Computed Mutations in a Minibinder Against Phosphoglycerate Mutase

The most distinctive residue of the site was a tyrosine on a target helix, which the starting binder surrounded with leucines, a methionine, a phenylalanine and a tyrosine of its own. The target was the 2,3-diphosphoglycerate-dependent phosphoglycerate mutase from Eubacteriales, a glycolytic enzyme that interconverts 3- and 2-phosphoglycerate. The binder was a 71-residue minibinder that met it mainly through its second and third helices. Structures and binding outcomes alike were computed from models, and none has been tested at the bench.

Target sequence: MRILILRHGETEWNTCARLQGQTDIPLNENGVRLAGITGEKMRDVPIDICYTSPLERAKETARLILGDRHVPIIEDVRLKEISFGSWEGICCRRGQNELPKDFLENFYINPFSPRMVMPEDGESFRELSERTQDFVRDLTADPSLQDKHVLLSCHGCSSRALLGYMSGTPLEKDFWRGTVPPNCSVSVVDYRDGSFTVIEEDRIYYDKKEWKNHYER

Starting binder sequence: FEIDVELLTEEEIDNLDNRELIAYYRRVLRALLEARAALEEEGASEEELAEVEAALDEVYDILGEYMFGQI

Folding the sequences together gives this model.
């Protein structure tokens, strides 16, 4: 089995640094454009089936990448982004960021820290990890998928939880794997004989400058 | 206080892409947290603790803008 882990395209809340979680914010125009470029560049990449987060930004990114290919797209709630509950929509820019410092500090370094603070109505990173691991166990146990190329359309936190589990690296050591995944990035993992092998991480198919330009003055 | 990380120049930072910039400031944050812990254990002055907290606040803001803009 070859697993392609995709992070959704850009949204307006990405450009204004608002905490998204499970709030159903759609792709912006640039997100649609870069997902289209990604799909065009990936047209010769084999994909037999897609599982997607039910959130629109992940579904639409998958549709744009697959284009007119006849690839089944199946929603699975276990692929949703982490819920930030009542904190969703808080702007994280200088002078506007109302998030607790204990949340920020541990979110950036180790989201599994005992000192991690999450909203009462949100999810913990342990809960995110449990549901993503449950998805991967079902995926790898399915005999019909063993020789297939599987696309997973997901989010920033959920993609890192998937990669962390598949890589066998303890999530508390470096959940982020150095940095965050770019929008429309693809990581590739092979599964054979009960073992995962990470082949490539955070590949983008559009010009790298497109990502840095989101912070224009 | 002292910090155990290689600091980049302003020009070097300006040449980083968003991924590299996030990775750099996460390393700076780890080092600042270690420095704060050492100062607290040593019973450092309020002025020294305020200096490290001001540096932490700057890094929280930088990472907040770049990381949450990508999540």
């Amino acid at each position: 089995m070859r697993i392609l882990i995709l992070r959704h395209g850009e949204t307006e809340w990405n450009t204004c640094a608002r905490l998204q979680g499970q709030t159903d914010i759609p792709l912006n125009e640039n997100g649609v454009r870069l997902a289209g470029i990604t799909g065009e560049k990936m047209r010769d990449v084999p994909i037999d089936i897609c599982y997607t987060s039910p959130l629109e930004r992940a579904k639409e990114t998958a549709r744009l990448i697959l284009g007119d290919r006849h690839v089944p797209i199946i929603e699975d709630v276990r692929l949703k982004e982490i819920s930030f509950g009542s904190w969703e929509g808080i702007c994280c820019r200088r002078g506007q960021n109302e998030l607790p410092k204990d949340f920020l500090e541990n979110f950036y370094i180790n989201p599994f820290s005992p000192r991690m603070v999450m909203p009462e109505d949100g999810e913990s990173f342990r809960e995110l990890s449990e549901r993503t691991q449950d998805f991967v166990r079902d995926l790898t146990a399915d005999p019909s998928l063993q020789d297939k190329h599987v696309l997973l359309s997901c989010h920033g936190c959920s993609s890192r939880a998937l990669l962390g589990y598949m890589s066998g690296t303890p999530l508390e050591k470096d959940f982020w794997r150095g940095t965050v995944p770019p929008n429309c990035s693809v990581s590739v993992v092979d599964y054979r004989d009960g073992s995962f092998t990470v082949i490539e991480e955070d590949r983008i198919y559009y010009d790298k400058k497109e990502w840095k330009n989101h912070y224009e003055r | 206080f002292e910090i155990d990380v290689e600091l980049l120049t302003e020009e070097e930072i300006d040449n980083l892409d968003n991924r590299e910039l996030i990775a750099y400031y996460r390393r700076v944050l780890r080092a600042l947290l270690e420095a704060r812990a050492a100062l607290e254990e040593e019973g450092a002055s309020e002025e020294e603790l305020a200096e490290v907290e001001a540096a932490l606040d700057e890094v929280y803001d930088i990472l907040g803008e770049y990381m949450f803009g990508q999540i």

The tyrosine is Tyr108. Around it lay Glu105 and Ile109 on the same helix, a basic patch at Arg93 and Arg94, and a loop surface formed by Thr179, Val180, Pro182 and Trp211. Each step below mutated the running best, which at the outset was the starting design.

1. The first step combined L33E + R36E + Q70N in the binder: likely a far poorer binder than the running best, which was kept. On helix 2, Leu33 had rested against the target's Glu105 and Arg36 had formed a salt bridge with it; neither new glutamate held a steady contact. At the end of helix 3, Gln70 had hydrogen-bonded to Trp211 and Tyr215, whereas Asn70 made only faint contacts. Two acids placed near Glu105 were probably unfavorable, though the three mutations were not separated.

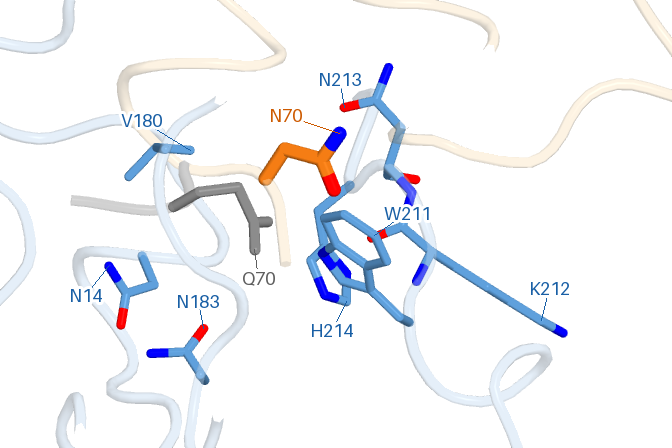
Close-up of Q70N with target residues Asn14, Val180, Asn183, Trp211 and His214; the old side chain is gray, the new one orange and the target blue. In every panel, a dashed line is a polar contact in that particular model; the text counts only contacts that most of the models share.

2. F68W, on helix 3 — predicted call: worse, so the running best stood. Phe68 sat in a target pocket lined by Leu19, Cys92, Leu99, Phe103, Leu104, Phe107 and Tyr108. Trp68 touched the same residues and added a hydrogen bond to Tyr108, while the binder's Tyr60 lost its backbone hydrogen bond to that residue. The larger indole may have fitted less comfortably in a pocket already filled by phenylalanine.

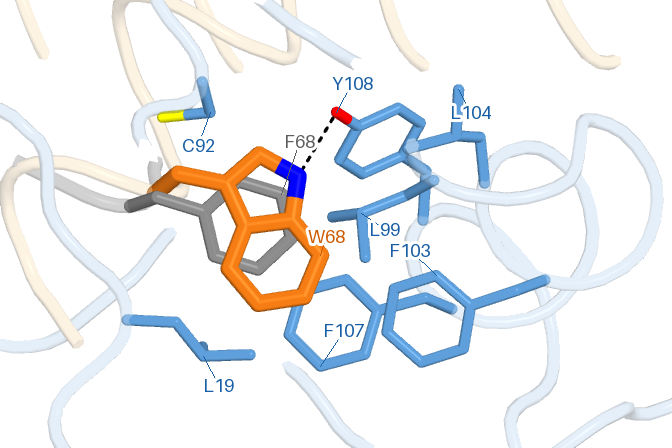
Close-up of F68W with target residues Leu19, Cys92, Phe103, Leu104, Phe107 and Tyr108.

3. Introduced into this binder, I22R was a large predicted setback for binding, and it was not carried forward. Ile22, on helix 2, had made an apolar contact with the target's Thr179. Arg22 hydrogen-bonded to Thr179 instead, but the neighboring Asn18 lost its contact with Trp211, and Arg19 lost two of its own contacts. A single hydrogen bond probably did not repay the cost of burying a charge there.

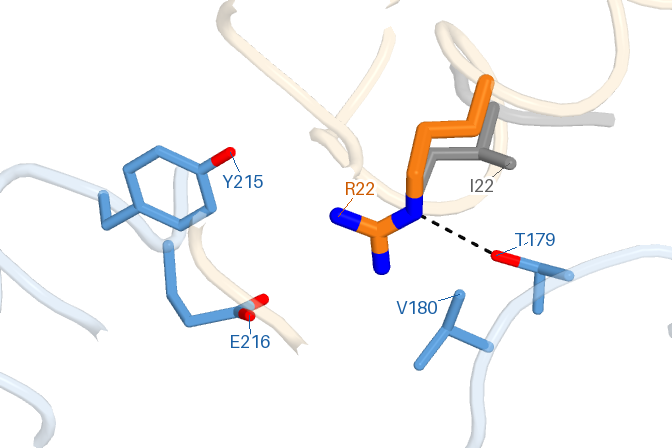
Close-up of I22R with target residues Thr179, Val180, Tyr215 and Glu216.

4. The next step introduced L16Y + E65W + Y66H, and what resulted was a predicted decline in binding; the running best was unchanged. Residue 16, in the loop before helix 2, hardly met the target in either form. On helix 3, Trp65 kept the contact of Glu65 with Arg93 and added Ala17 and Tyr215, while His66 exchanged Tyr66's contact with Tyr215 for a hydrogen bond to Asn213. Elsewhere, the binder's Arg19 lost its salt bridge with Asp202. That lost charge pairing may have contributed, but no single mutation can be blamed.

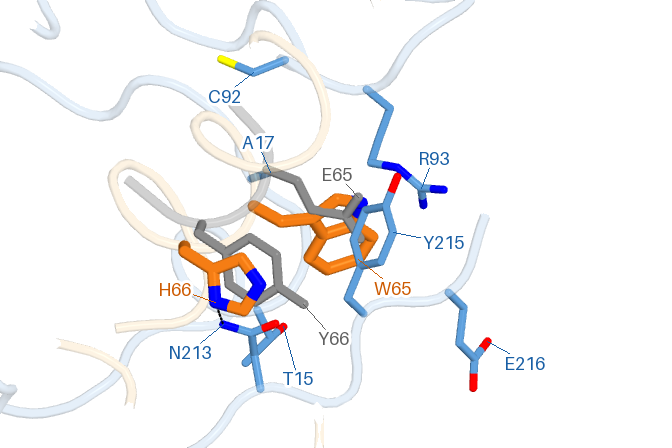
Close-up of E65W and Y66H with target residues Ala17, Arg93, Asn213 and Tyr215.

5. With D17I + Y66S engineered into this binder, the target was expected to find it a looser partner, and the mutations were dropped. Asp17, in the loop before helix 2, had formed a salt bridge with the target's Lys208; Ile17 leaned on Trp211 instead. Ser66 had no steady contact where Tyr66 had met Tyr215. Losing both a charge pair and an aromatic contact plausibly cost more than the new contacts of Glu10 and Ile13 returned, although the two changes were not tested apart.

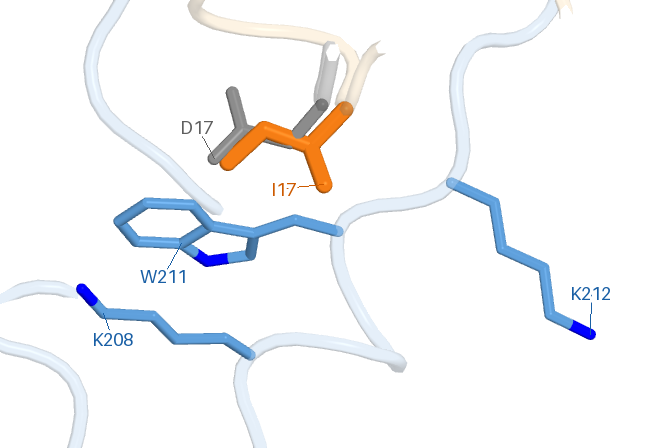
Close-up of D17I with target residues Lys208, Trp211 and Lys212.

6. Predicted binding of the target by this binder after R36H + D61W remained comparable, and the running best was retained. His36 gave up the salt bridge between Arg36 and Glu105. On helix 3, Asp61 had touched Arg94, and Trp61 spread over Arg93, Arg94 and Asn97. The broad aromatic surface may have offset the lost charge pair, but the pair of mutations cannot show this directly.

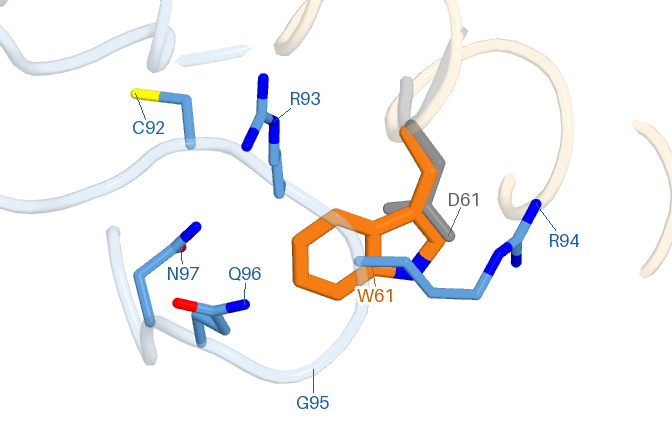
Close-up of D61W with target residues Arg93, Arg94 and Asn97.

7. Q70F in the binder: likely a better binder than the running best, which it replaced. Phe70 gave up the side-chain hydrogen bonds of Gln70 to Trp211 and Tyr215. It kept the backbone hydrogen bond to Arg7 and lay against Val180, Pro182 and Tyr215. Apolar contact with this surface probably compensated for the lost polar bonds.

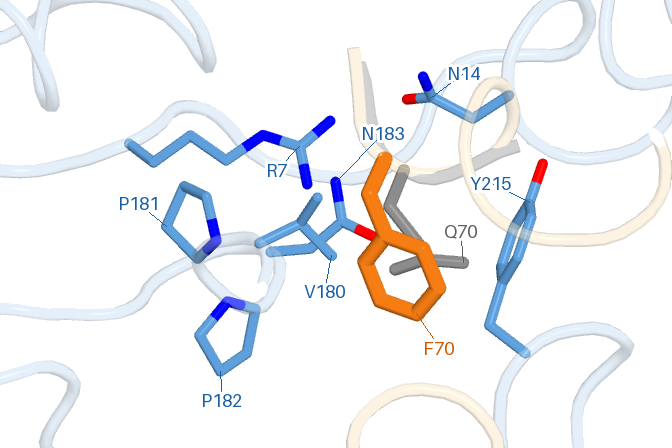
Close-up of Q70F with target residues Arg7, Val180, Pro182 and Tyr215.

8. L63Q + E65D, both on helix 3 — predicted call: worse, leaving the Phe70 design as the running best. Leu63 had rested on Tyr108; Gln63 hydrogen-bonded to the backbone of Leu104 instead. Asp65 still reached Arg93 and Arg94 but lacked Glu65's salt bridge with Arg93. Replacing an apolar side chain with a polar one beside Tyr108 was a likely cost, though the shortened acid may have shared in it.

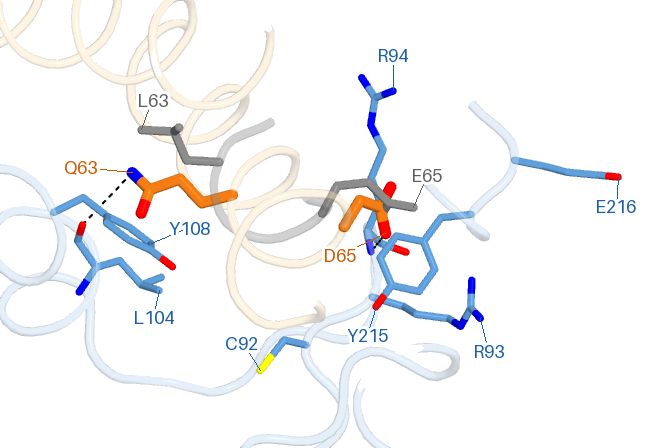
Close-up of E65D and L63Q with target residues Arg93, Arg94, Leu104 and Tyr108.

9. Introduced into this binder, L63K + Y66I + G69A was a large predicted setback for binding, and the running best did not change. Lys63 still touched Tyr108, Ile66 gained contact with Tyr215, and Ala69 kept the backbone hydrogen bond of Gly69 to Asn14 while also meeting Tyr215. Meanwhile Leu29 of the binder lost Tyr108. The local contacts do not account for so large a loss, although a charge at position 63 may have suited the apolar surroundings poorly.

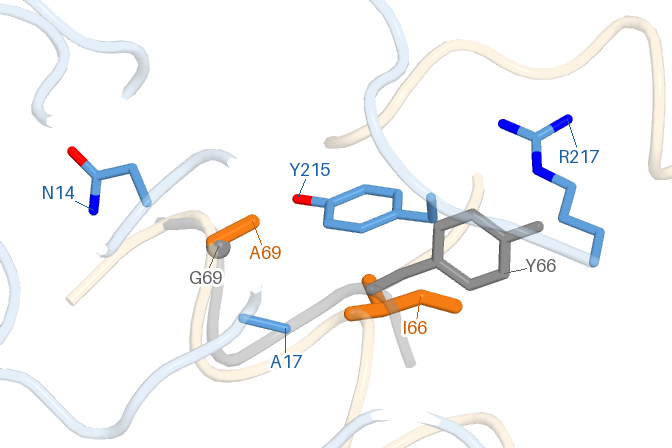
Close-up of G69A and Y66I with target residues Asn14, Ala17, Tyr215 and Arg217.

10. The next step introduced L29H, and what resulted was a large predicted decline in binding; Leu29 was kept. This helix 2 residue had rested on Tyr108 and Ile109. His29 touched both and Glu105 as well, yet the binder lost salt bridges from Arg30 to Asp174 and from Glu58 to Arg94. The more polar imidazole was probably a poorer match for this largely apolar spot.

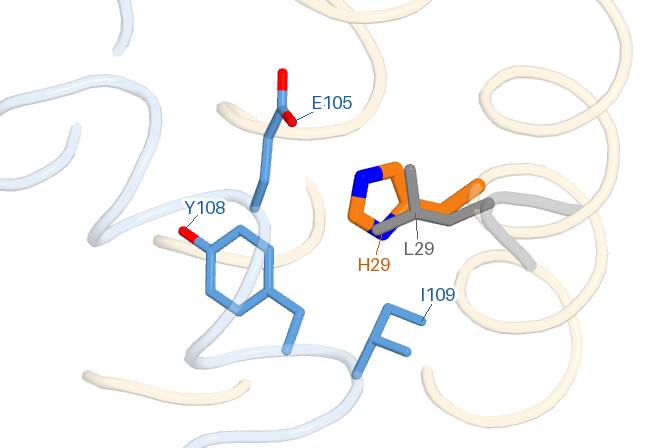
Close-up of L29H with target residues Glu105, Tyr108 and Ile109.

11. With L63I engineered into this binder, the target was expected to find it a much looser partner, so Leu63 was retained. Both side chains rested on Tyr108, and both are apolar. The salt bridge between the binder's Glu65 and Arg93 disappeared, but the contacts at position 63 itself do not explain the size of the loss.

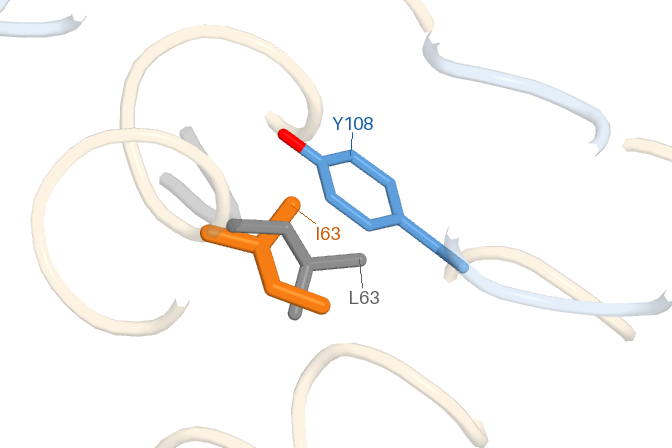
Close-up of L63I with target residue Tyr108.

12. Predicted binding of the target by this binder after Y60K + Y66W deteriorated, and the running best was kept. Tyr60, on helix 3, had met Lys101, Glu105 and Tyr108, with hydrogen bonds to the latter two. Lys60 formed a salt bridge with Glu105 but lost the contact with Lys101 and the backbone hydrogen bond to Tyr108. Trp66 gained Asn213 and Tyr215. A second positive charge near Lys101 may have been unwelcome, though the effect of Trp66 was not isolated.

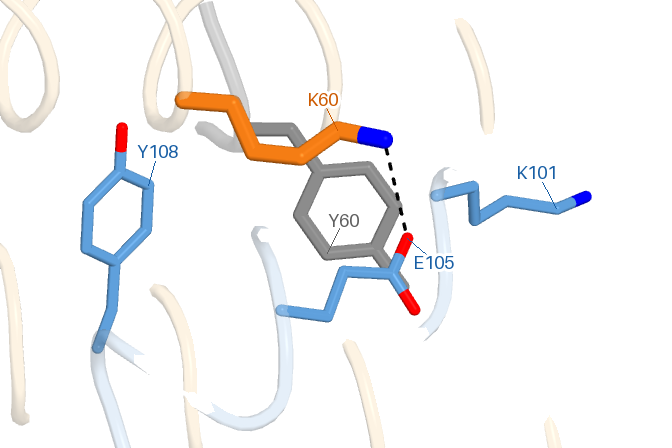
Close-up of Y60K with target residues Lys101, Glu105 and Tyr108.

13. N18P + A23V + E65H in the binder: likely a better binder than the running best, and all three mutations were carried forward. On helix 2, Pro18 replaced Asn18's hydrogen bonds with contacts to Trp211 and Tyr215, and Val23 settled against Thr179. On helix 3, His65 lost the salt bridge with Arg93 but still touched it and Arg94, and gained a hydrogen bond to the backbone of Glu216. Greater apolar contact from helix 2 may have helped, but the gain cannot be assigned to one mutation.

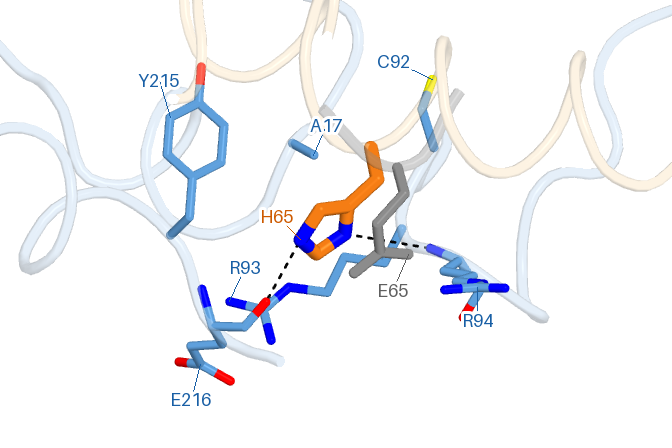
Close-up of E65H with target residues Cys92, Arg93, Arg94 and Glu216.

14. F70N — predicted call: no difference, so Phe70 stayed in the running best. Asn70 left Val180, Pro182 and Tyr215 and hydrogen-bonded to the target's Glu10 and Asn213, with further contact at Asn14. This polar set of contacts apparently substituted for the apolar one.

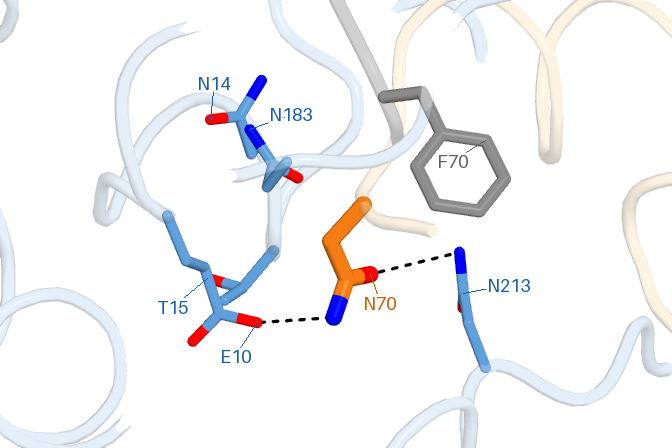
Close-up of F70N, with the old binder laid onto the new pose and target residues Glu10, Asn14 and Asn213.

15. Introduced into this binder, R30K + M67L + I71V was a large predicted setback for binding, and none of it was kept. Lys30, on helix 2, met Ile109 only weakly. Leu67, on helix 3, lost Met67's contact with Trp176. At the C-terminal end, Val71 lost Ile71's backbone hydrogen bond to Arg7 and its contacts with Cys157 and Trp176. Reduced apolar coverage of Trp176 is a plausible cause, with the three contributions unresolved.

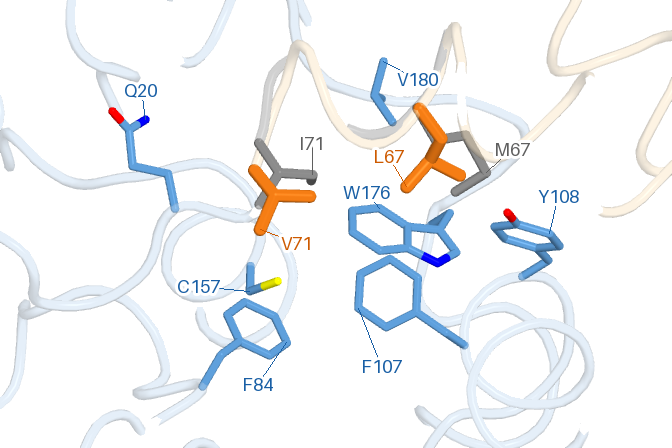
Close-up of I71V and M67L with target residues Phe107, Tyr108, Cys157, Trp176 and Val180.

16. The next step introduced R19P + L33V, and what resulted was a predicted improvement in binding; this design became the running best. On helix 2, Arg19 had paired with Asp202 but also lay close to the like-charged Arg160. Pro19 gave up both, keeping the backbone hydrogen bond to Thr179 and the contact with Trp211. Val33 stayed against Glu105, as Leu33 had. Relief from the like charge may have contributed, but the two mutations were not separated.

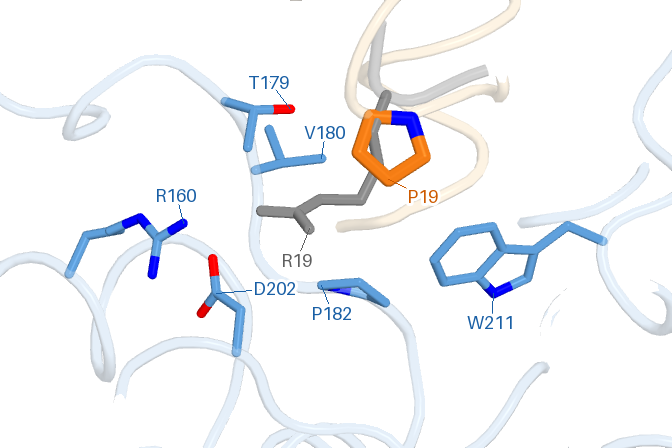
Close-up of R19P with target residues Arg160, Thr179, Asp202 and Trp211.

The last running best was therefore the best design overall, carrying N18P, R19P, A23V, L33V, E65H and Q70F. It was predicted to be a far better binder than the starting design.

Final binder sequence: FEIDVELLTEEEIDNLDPPELIVYYRRVLRALVEARAALEEEGASEEELAEVEAALDEVYDILGHYMFGFI

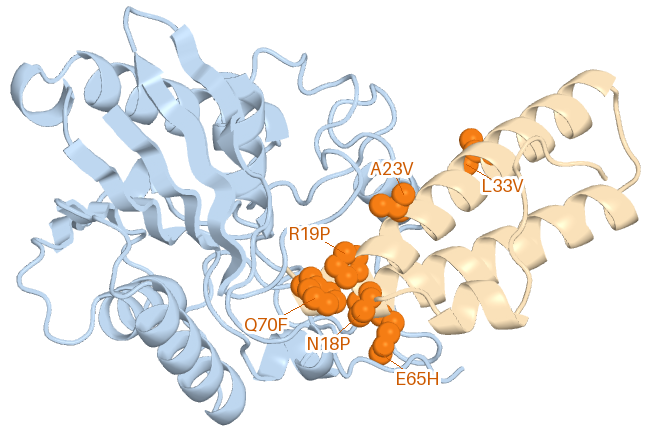
The whole final complex, with the target pale blue, the binder pale orange and the side chains that differ from the start shown as orange spheres.

The predictions favor a binder that covers Tyr108 with apolar side chains. Leucine was preferred at positions 29 and 63: histidine at 29 and isoleucine at 63 each failed alone, and glutamine and lysine at 63 failed in combinations. Position 68 favored phenylalanine over tryptophan in its pocket, and position 22 favored isoleucine over arginine against Thr179. Methionine at 67 and isoleucine at 71 are best retained, although their replacements were tried only together.

Along the start of helix 2, proline at 18 and 19 and valine at 23 accompanied gains, always in company. Position 33 appeared to tolerate a leucine or valine beside Glu105, while glutamate there belonged to a failed combination. Position 70 was more permissive: phenylalanine improved on glutamine, yet asparagine later matched it.

Charge seems most useful at the rim. Asp17 faced Lys208, and Arg26, never mutated, faced Asp174. Arg36 paired with Glu105, but its loss was tolerated alongside D61W, so that bridge may not be essential. Tyr60 appeared preferable to lysine, with the doubt left by a paired mutation. Histidine at 65 came with a gain, while no replacement of Tyr66 appeared in an improved design. What the predictions advise against most clearly is a charge at position 22 or a polar replacement at position 29; acids beside Glu105 also look unwise, though less certainly.